Biochemist: The target is a menaquinone biosynthesis protein from Pseudomonadota: MSVSAFNRRWAAVILEALTRHGVRHVCIAPGSRSTPLTLAAAENPAFIHHTHFDERGLGHLALGLAKASKQPVAVIVTSGTAVANLYPALIEAGLTGEKLILLTADRPPELIDCGANQAIRQAGMFASHPSQTLSLPRPTQDIPARWLVSTIDNALAMLHAGALHINCPFAEPLYGDMNDTGLVWQQRLGDWWQDEKPWLARSASTGKRQNSATGSSGDKNAASL

The starting nanobody, numbered sequentially along its chain, is: QVQLQESGGGLVQPGGSLRLSCAASGSIFSILIAGWYRQAPGKQREPVAISPDPDSTDYAEPVKGRFTISRDNAQNKVYLQMNSLKPEDTAVYYCWLILQGQPGLSWGQGTQVTVSS

Structure prediction before any mutation:
Amino acid sequence: MSVSAFNRRWAAVILEALTRHGVRHVCIAPGSRSTPLTLAAAENPAFIHHTHFDERGLGHLALGLAKASKQPVAVIVTSGTAVANLYPALIEAGLTGEKLILLTADRPPELIDCGANQAIRQAGMFASHPSQTLSLPRPTQDIPARWLVSTIDNALAMLHAGALHINCPFAEPLYGDMNDTGLVWQQRLGDWWQDEKPWLARSASTGKRQNSATGSSGDKNAASL
Amino acid sequence: QVQLQESGGGLVQPGGSLRLSCAASGSIFSILIAGWYRQAPGKQREPVAISPDPDSTDYAEPVKGRFTISRDNAQNKVYLQMNSLKPEDTAVYYCWLILQGQPGLSWGQGTQVTVSS
């Protein structure tokens, strides 16, 4: 089992799910922990990348892009104090209504509070200022890809204005061979990869709905919003 | 659009060394993130090395301890030092860069490395 290969497949599902909600601009700061997210964004042709060394400046660049495009904008930063530097832009998004999707890489739970160098408590760092906070588990094949996509779809569906903070833990190694690890796991999303729709907007193509063939009119499985 | 030029490839015997170079011509912007991929005949492109920030490096498992990625920020160049080369390292090697202030990921045209006796 390749940890680095599966980190990349997990991150690729996250970034692809964002494209289904209109995210096209992605702002990227450098950093080791965020490598799986950075590569997922760079390798997905739907994104327009914007880069900056300074995470505080990157956050304000993202806010400007969201104001100009009137679309959600994603921001990718590494762990630690890089996350805290997004706070000013996050607060402003809450006040002015732009949608920012903050993808903050983190150490896996087993390294938090164990004396790991430069570790800070990222989950909940922004208190009540995000419109939503989503703390993802560490990547594992024991969690279905459908759960990951549905979780992101729900968070985006509830995001009417302001920031969504998605905390994304990744275990080392962060970079390595792309092999077939997790290929079956991601393939279980089926036609989702080709149809450009959010998972929750799909009608019956996966067979997940009730199999009452008569009377089914392609009804949506969208959550009760 | 920034143009990338790889160089330093060639034919080498097993156990030998090569140093690949990647230059970003036409750009005054700093290298934000850099990496190397390789593609052997009939195989998928695979990652080799990454410099995700100026102070960090990481490597694919088959090359750990043998390959070293480095940067020369003053010249906007990226290097791949390849030691203890094996026949399995035979591939076209591509650099890629993300430059500060530039949209998108830039790719080079590749340089051939052949390891055979």

Structural biologist: All the structures and binding outcomes we discuss are computed predictions, not measurements.

Biochemist: How does the first candidate fare, with Q100E and L105I in CDR3?

Structural biologist: It scores above the starting design and becomes the running best. Binder Gln100 rests against target Phe53; glutamate keeps that contact and also touches and hydrogen-bonds to target His52. Binder Leu105 only grazes target Ala42 and His49, whereas isoleucine sits against Ala42 and Leu225. The backbone of binder Gly104 also gains a hydrogen bond to target His49. Either change could be responsible.

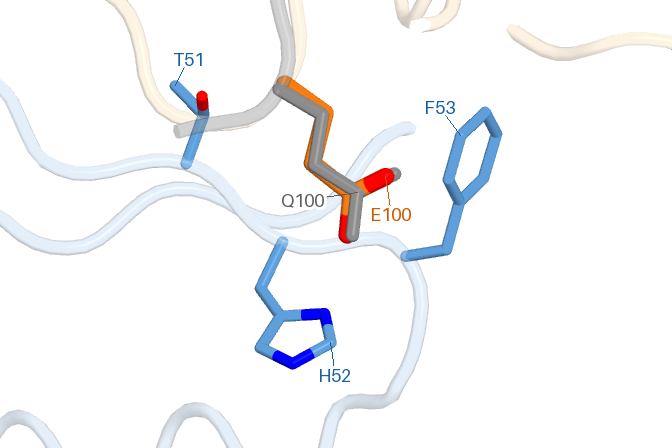
Q100E beside target Thr51, His52 and Phe53, with the old side chain gray, the new one orange and target residues blue. Dashes in these pictures mark polar contacts in a single prediction; the text goes by what most predictions agree on, which may be fewer bonds.

Biochemist: What about S30T in CDR1 with P103T in CDR3?

Structural biologist: The pair comes out behind in the prediction and is dropped. Both threonines keep the old contacts, position 30 against target Phe53 and position 103 brushing target His49. However, binder Glu100 loses its packing against target Phe53, and binder Gly101 its backbone hydrogen bond to target Thr51. Removing proline may loosen CDR3, but the two effects cannot be separated.

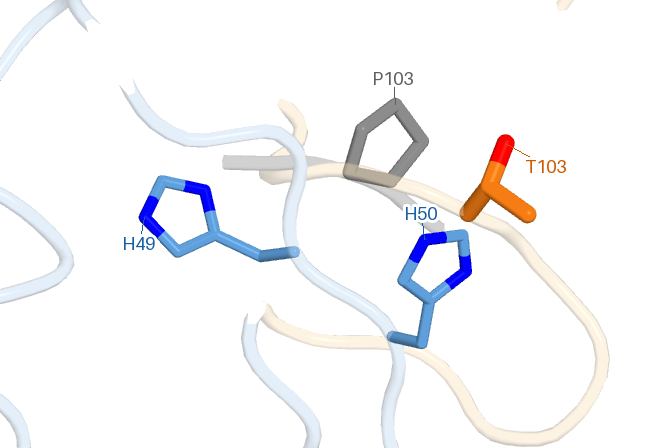
P103T near target His49 and His50.

Biochemist: And D53Y, in CDR2?

Structural biologist: It scores far below the running best. Binder Asp53 lies against target Pro30 and Gly31, and with tyrosine no reliable binding arrangement emerges. The ring may be too bulky to fit so close to this target loop.

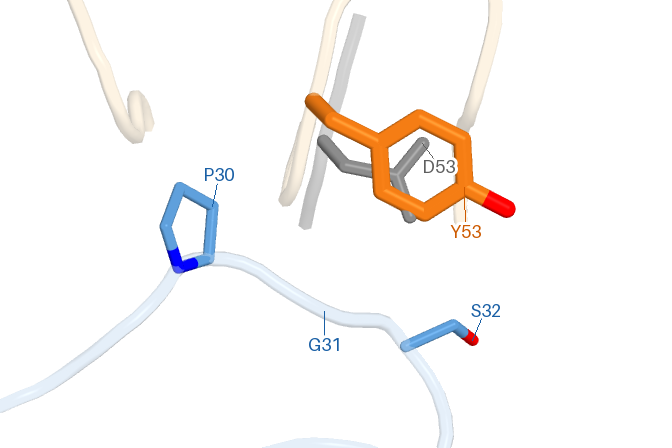
D53Y beside target Pro30, Gly31 and Ser32.

Biochemist: What happens with W96Y and E100A together in CDR3?

Structural biologist: Predicted affinity decreases sharply, and the nanobody's placement becomes uncertain. In the running best, Trp96 touches target Leu39, Tyr175 and Leu225, while Glu100 hydrogen-bonds to target His52. Tyrosine offers less nonpolar surface and alanine cannot make that bond, so either could hurt.

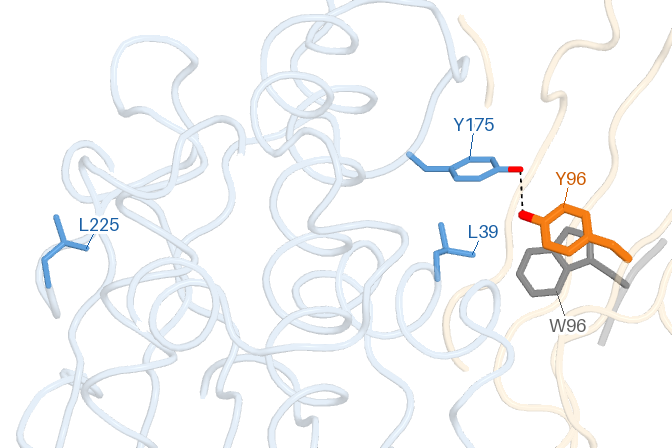
W96Y, one of the paired changes, with target Leu39, Tyr175 and Leu225.

Biochemist: And W96Y alone?

Structural biologist: It also underperforms badly in silico, again without a dependable pose, so Trp96 stays. This change is damaging by itself, probably because a smaller ring with a hydroxyl covers the hydrophobic patch poorly. The cost of E100A remains unknown.

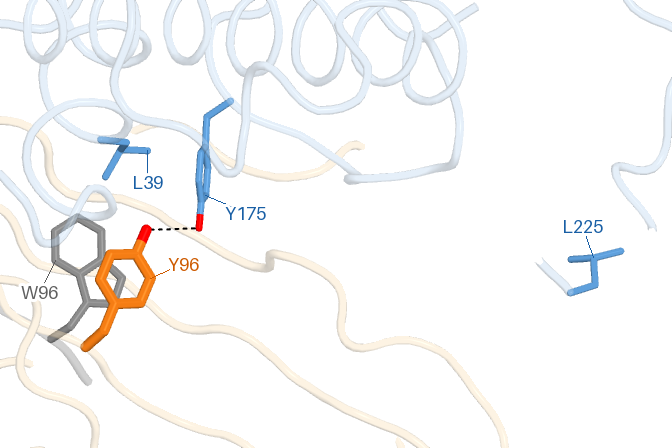
W96Y among target Leu39, Tyr175 and Leu225.

Biochemist: What does L32I do in CDR1?

Structural biologist: It is predicted to be beneficial and joins the running best. Isoleucine keeps leucine's contacts with target Pro30, Thr51 and Phe53 and adds His52, so branching nearer the backbone may suit this surface. Binder Ile50 gains contact with target Leu39, and binder Asp53 hydrogen-bonds to the backbone of target Ser32. These gains apparently outweigh lost hydrogen bonds from binder Tyr37 and Gly101 to target Arg8 and Thr51, respectively.

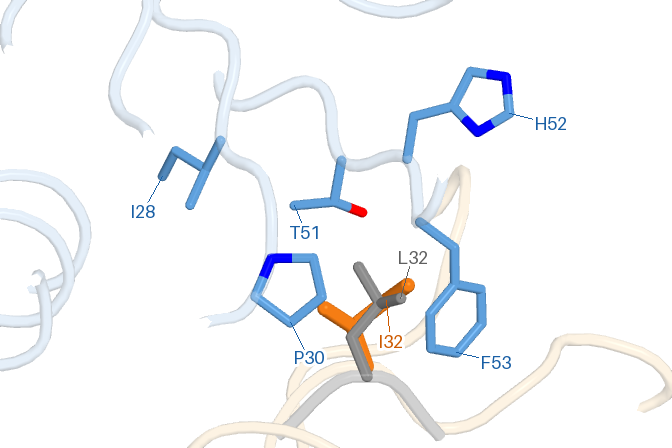
L32I with target Ile28, Pro30, Thr51, His52 and Phe53.

Biochemist: How about Q102R in CDR3?

Structural biologist: It comes out ahead in the prediction and is carried forward. Neither glutamine nor arginine touches the target consistently, so the contacts do not explain the gain.

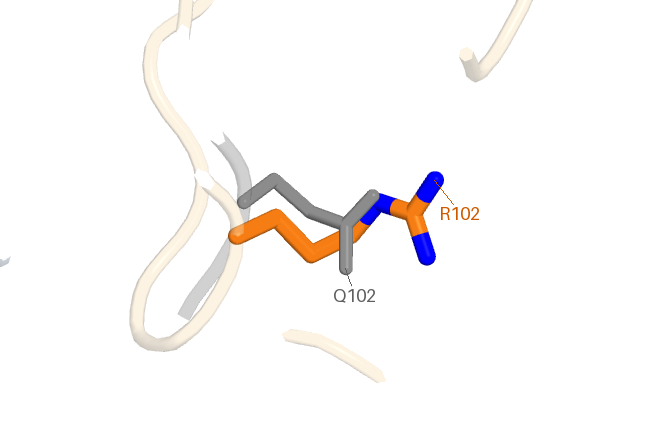
Q102R, with no target residue near enough to draw.

Biochemist: Back in CDR2, what about D58H?

Structural biologist: It is predicted to be roughly neutral, so the running best keeps Asp58. Both side chains lean on target Tyr175, and histidine adds a hydrogen bond to target Ser32. That bond may merely replace one with water.

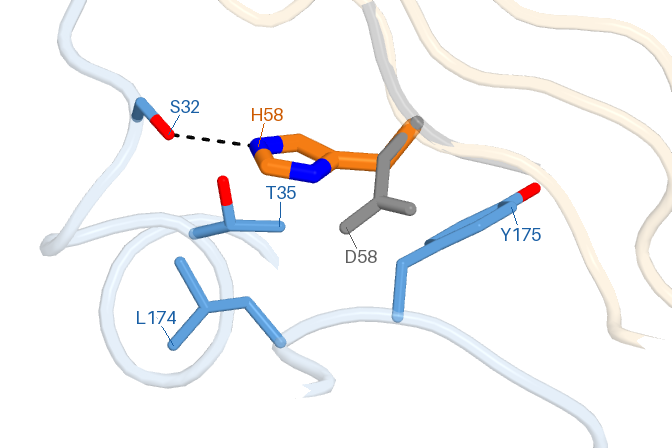
D58H near target Ser32, Thr35, Leu174 and Tyr175.

Biochemist: And S56I, in the same loop?

Structural biologist: This candidate scores far lower and has no clear docking position. Binder Ser56 only skims target Ser32, so the contacts explain little. Perhaps the loop needs a small or polar residue here to hold its shape.

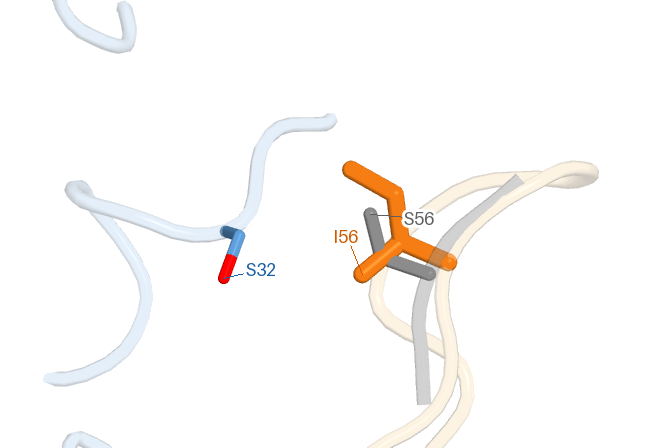
S56I beside target Ser32.

Biochemist: What comes of P52L, also in CDR2?

Structural biologist: It is predicted to be strongly deleterious. Binder Pro52 nestles against target Gly31 and Ser32, with a backbone-to-backbone hydrogen bond to Gly31. Leucine keeps only the packing against Gly31, and the nanobody shifts: its Ile32 leaves target Pro30, His52 and Phe53 for His49 and His50. Proline's compact ring probably holds the backbone in position for that bond.

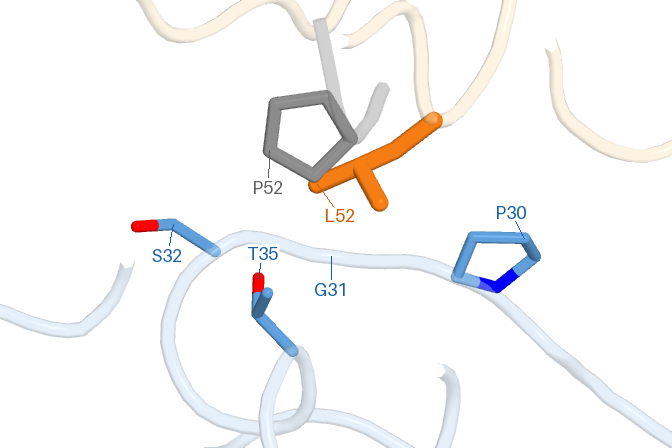
P52L with target Pro30, Gly31, Ser32 and Thr35.

Biochemist: How does I50W in CDR2 fare with E100S in CDR3?

Structural biologist: The pair falls far behind in the prediction, leaving no trustworthy pose. Binder Ile50 contacts target Leu39 and Tyr175, where tryptophan may be too large. Serine may be too short to reproduce binder Glu100's hydrogen bonds to target His52 and the Phe53 backbone. Neither change can be singled out.

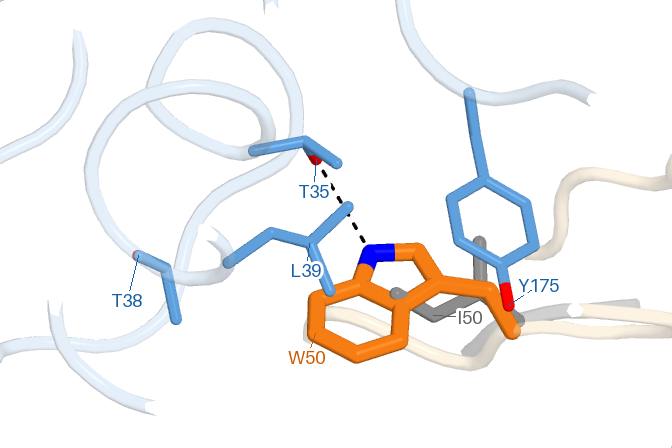
I50W near target Thr35, Thr38, Leu39 and Tyr175.

Biochemist: What about I98L in CDR3?

Structural biologist: Predicted affinity increases, making this the running best. Both isomers touch target Thr51, and the gains appear elsewhere: binder Ile33 meets target Pro30, binder Tyr37 meets target Leu225, and the backbone of binder Val48 hydrogen-bonds to target Tyr175. Leucine's shape may let the whole binding face settle more closely.

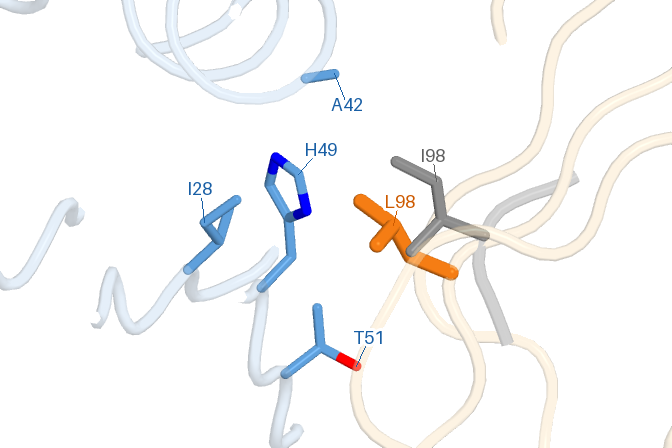
I98L with target Ile28, Ala42, His49 and Thr51.

Biochemist: And I105S, further along CDR3?

Structural biologist: It underperforms the running best in silico and is not kept. Binder Ile105 rests on target Ala42 and His49, whereas serine makes no lasting contact. The nanobody moves, its Tyr37 trading target Leu225 for Glu43. A sizable nonpolar side chain at 105 seems to help fix the orientation.

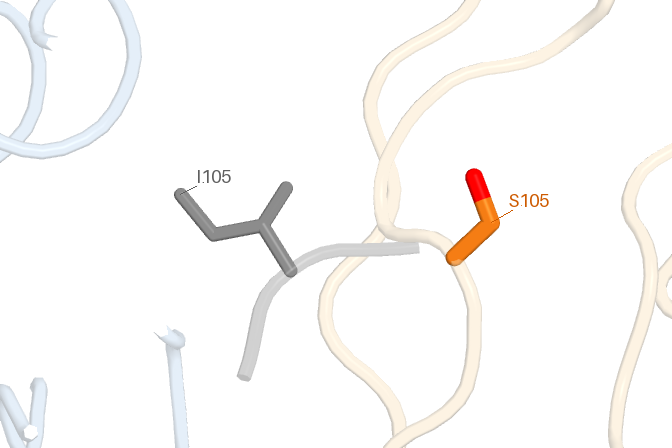
I105S, with the old binder laid onto the new pose and no target residue close enough to draw.

Biochemist: What does D58I do in CDR2?

Structural biologist: Predicted affinity decreases greatly. Like aspartate, isoleucine contacts target Tyr175, but the backbone hydrogen bond from binder Ala49 to that tyrosine disappears, while binder Pro62 gains contact with target Asp177. Since histidine is tolerated, position 58 may need polarity, or may not accommodate branching next to the backbone.

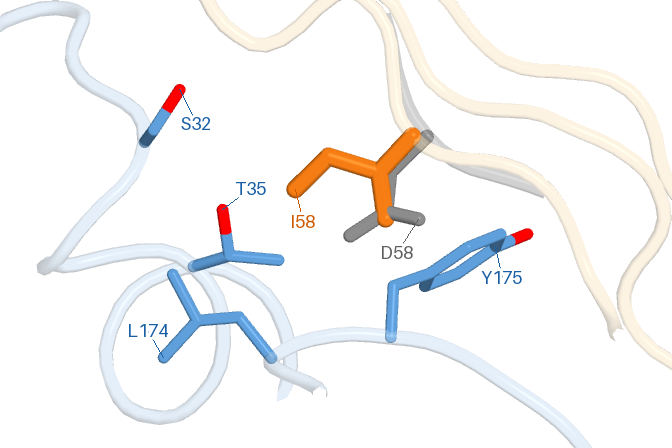
D58I near target Ser32, Thr35, Leu174 and Tyr175.

Biochemist: Which design is best overall?

Structural biologist: The one carrying L32I, I98L, Q100E, Q102R and L105I, which scores far above the start and has a confidently predicted interface: QVQLQESGGGLVQPGGSLRLSCAASGSIFSIIIAGWYRQAPGKQREPVAISPDPDSTDYAEPVKGRFTISRDNAQNKVYLQMNSLKPEDTAVYYCWLLLEGRPGISWGQGTQVTVSS

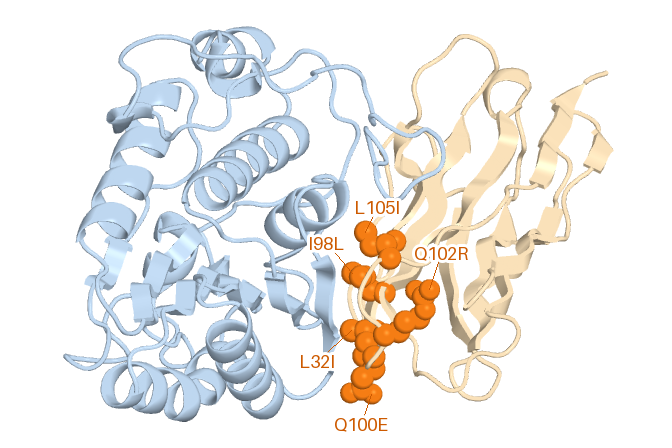
The final complex, with the target pale blue, the binder pale orange and side chains that differ from the start as orange spheres.

Biochemist: So what does this target want from a binder?

Structural biologist: The predictions favor closely fitted nonpolar side chains: binder Ile32 against target Pro30 and Thr51 to Phe53, binder Trp96 against target Leu39 and Leu225, binder Leu98 on target Thr51, and binder Ile105 on target Ala42 and His49. Even the choice between leucine and isoleucine matters, with opposite preferences at 32 and 98.

The favored design also hydrogen-bonds through its Glu100 to target His52, and through its backbone to target Gly31, His49, Thr51 and Tyr175. That tyrosine is held by binder framework residues 47 to 49 together with Ile50 and Asp58, so the interface extends beyond the CDRs.

In the binder's CDR2, the predictions favor keeping Pro52, Asp53 and Ser56, with aspartate or histidine at 58. They argue against larger hydrophobic replacements at those positions, and against trading Trp96 or Ile105 for something smaller and more polar.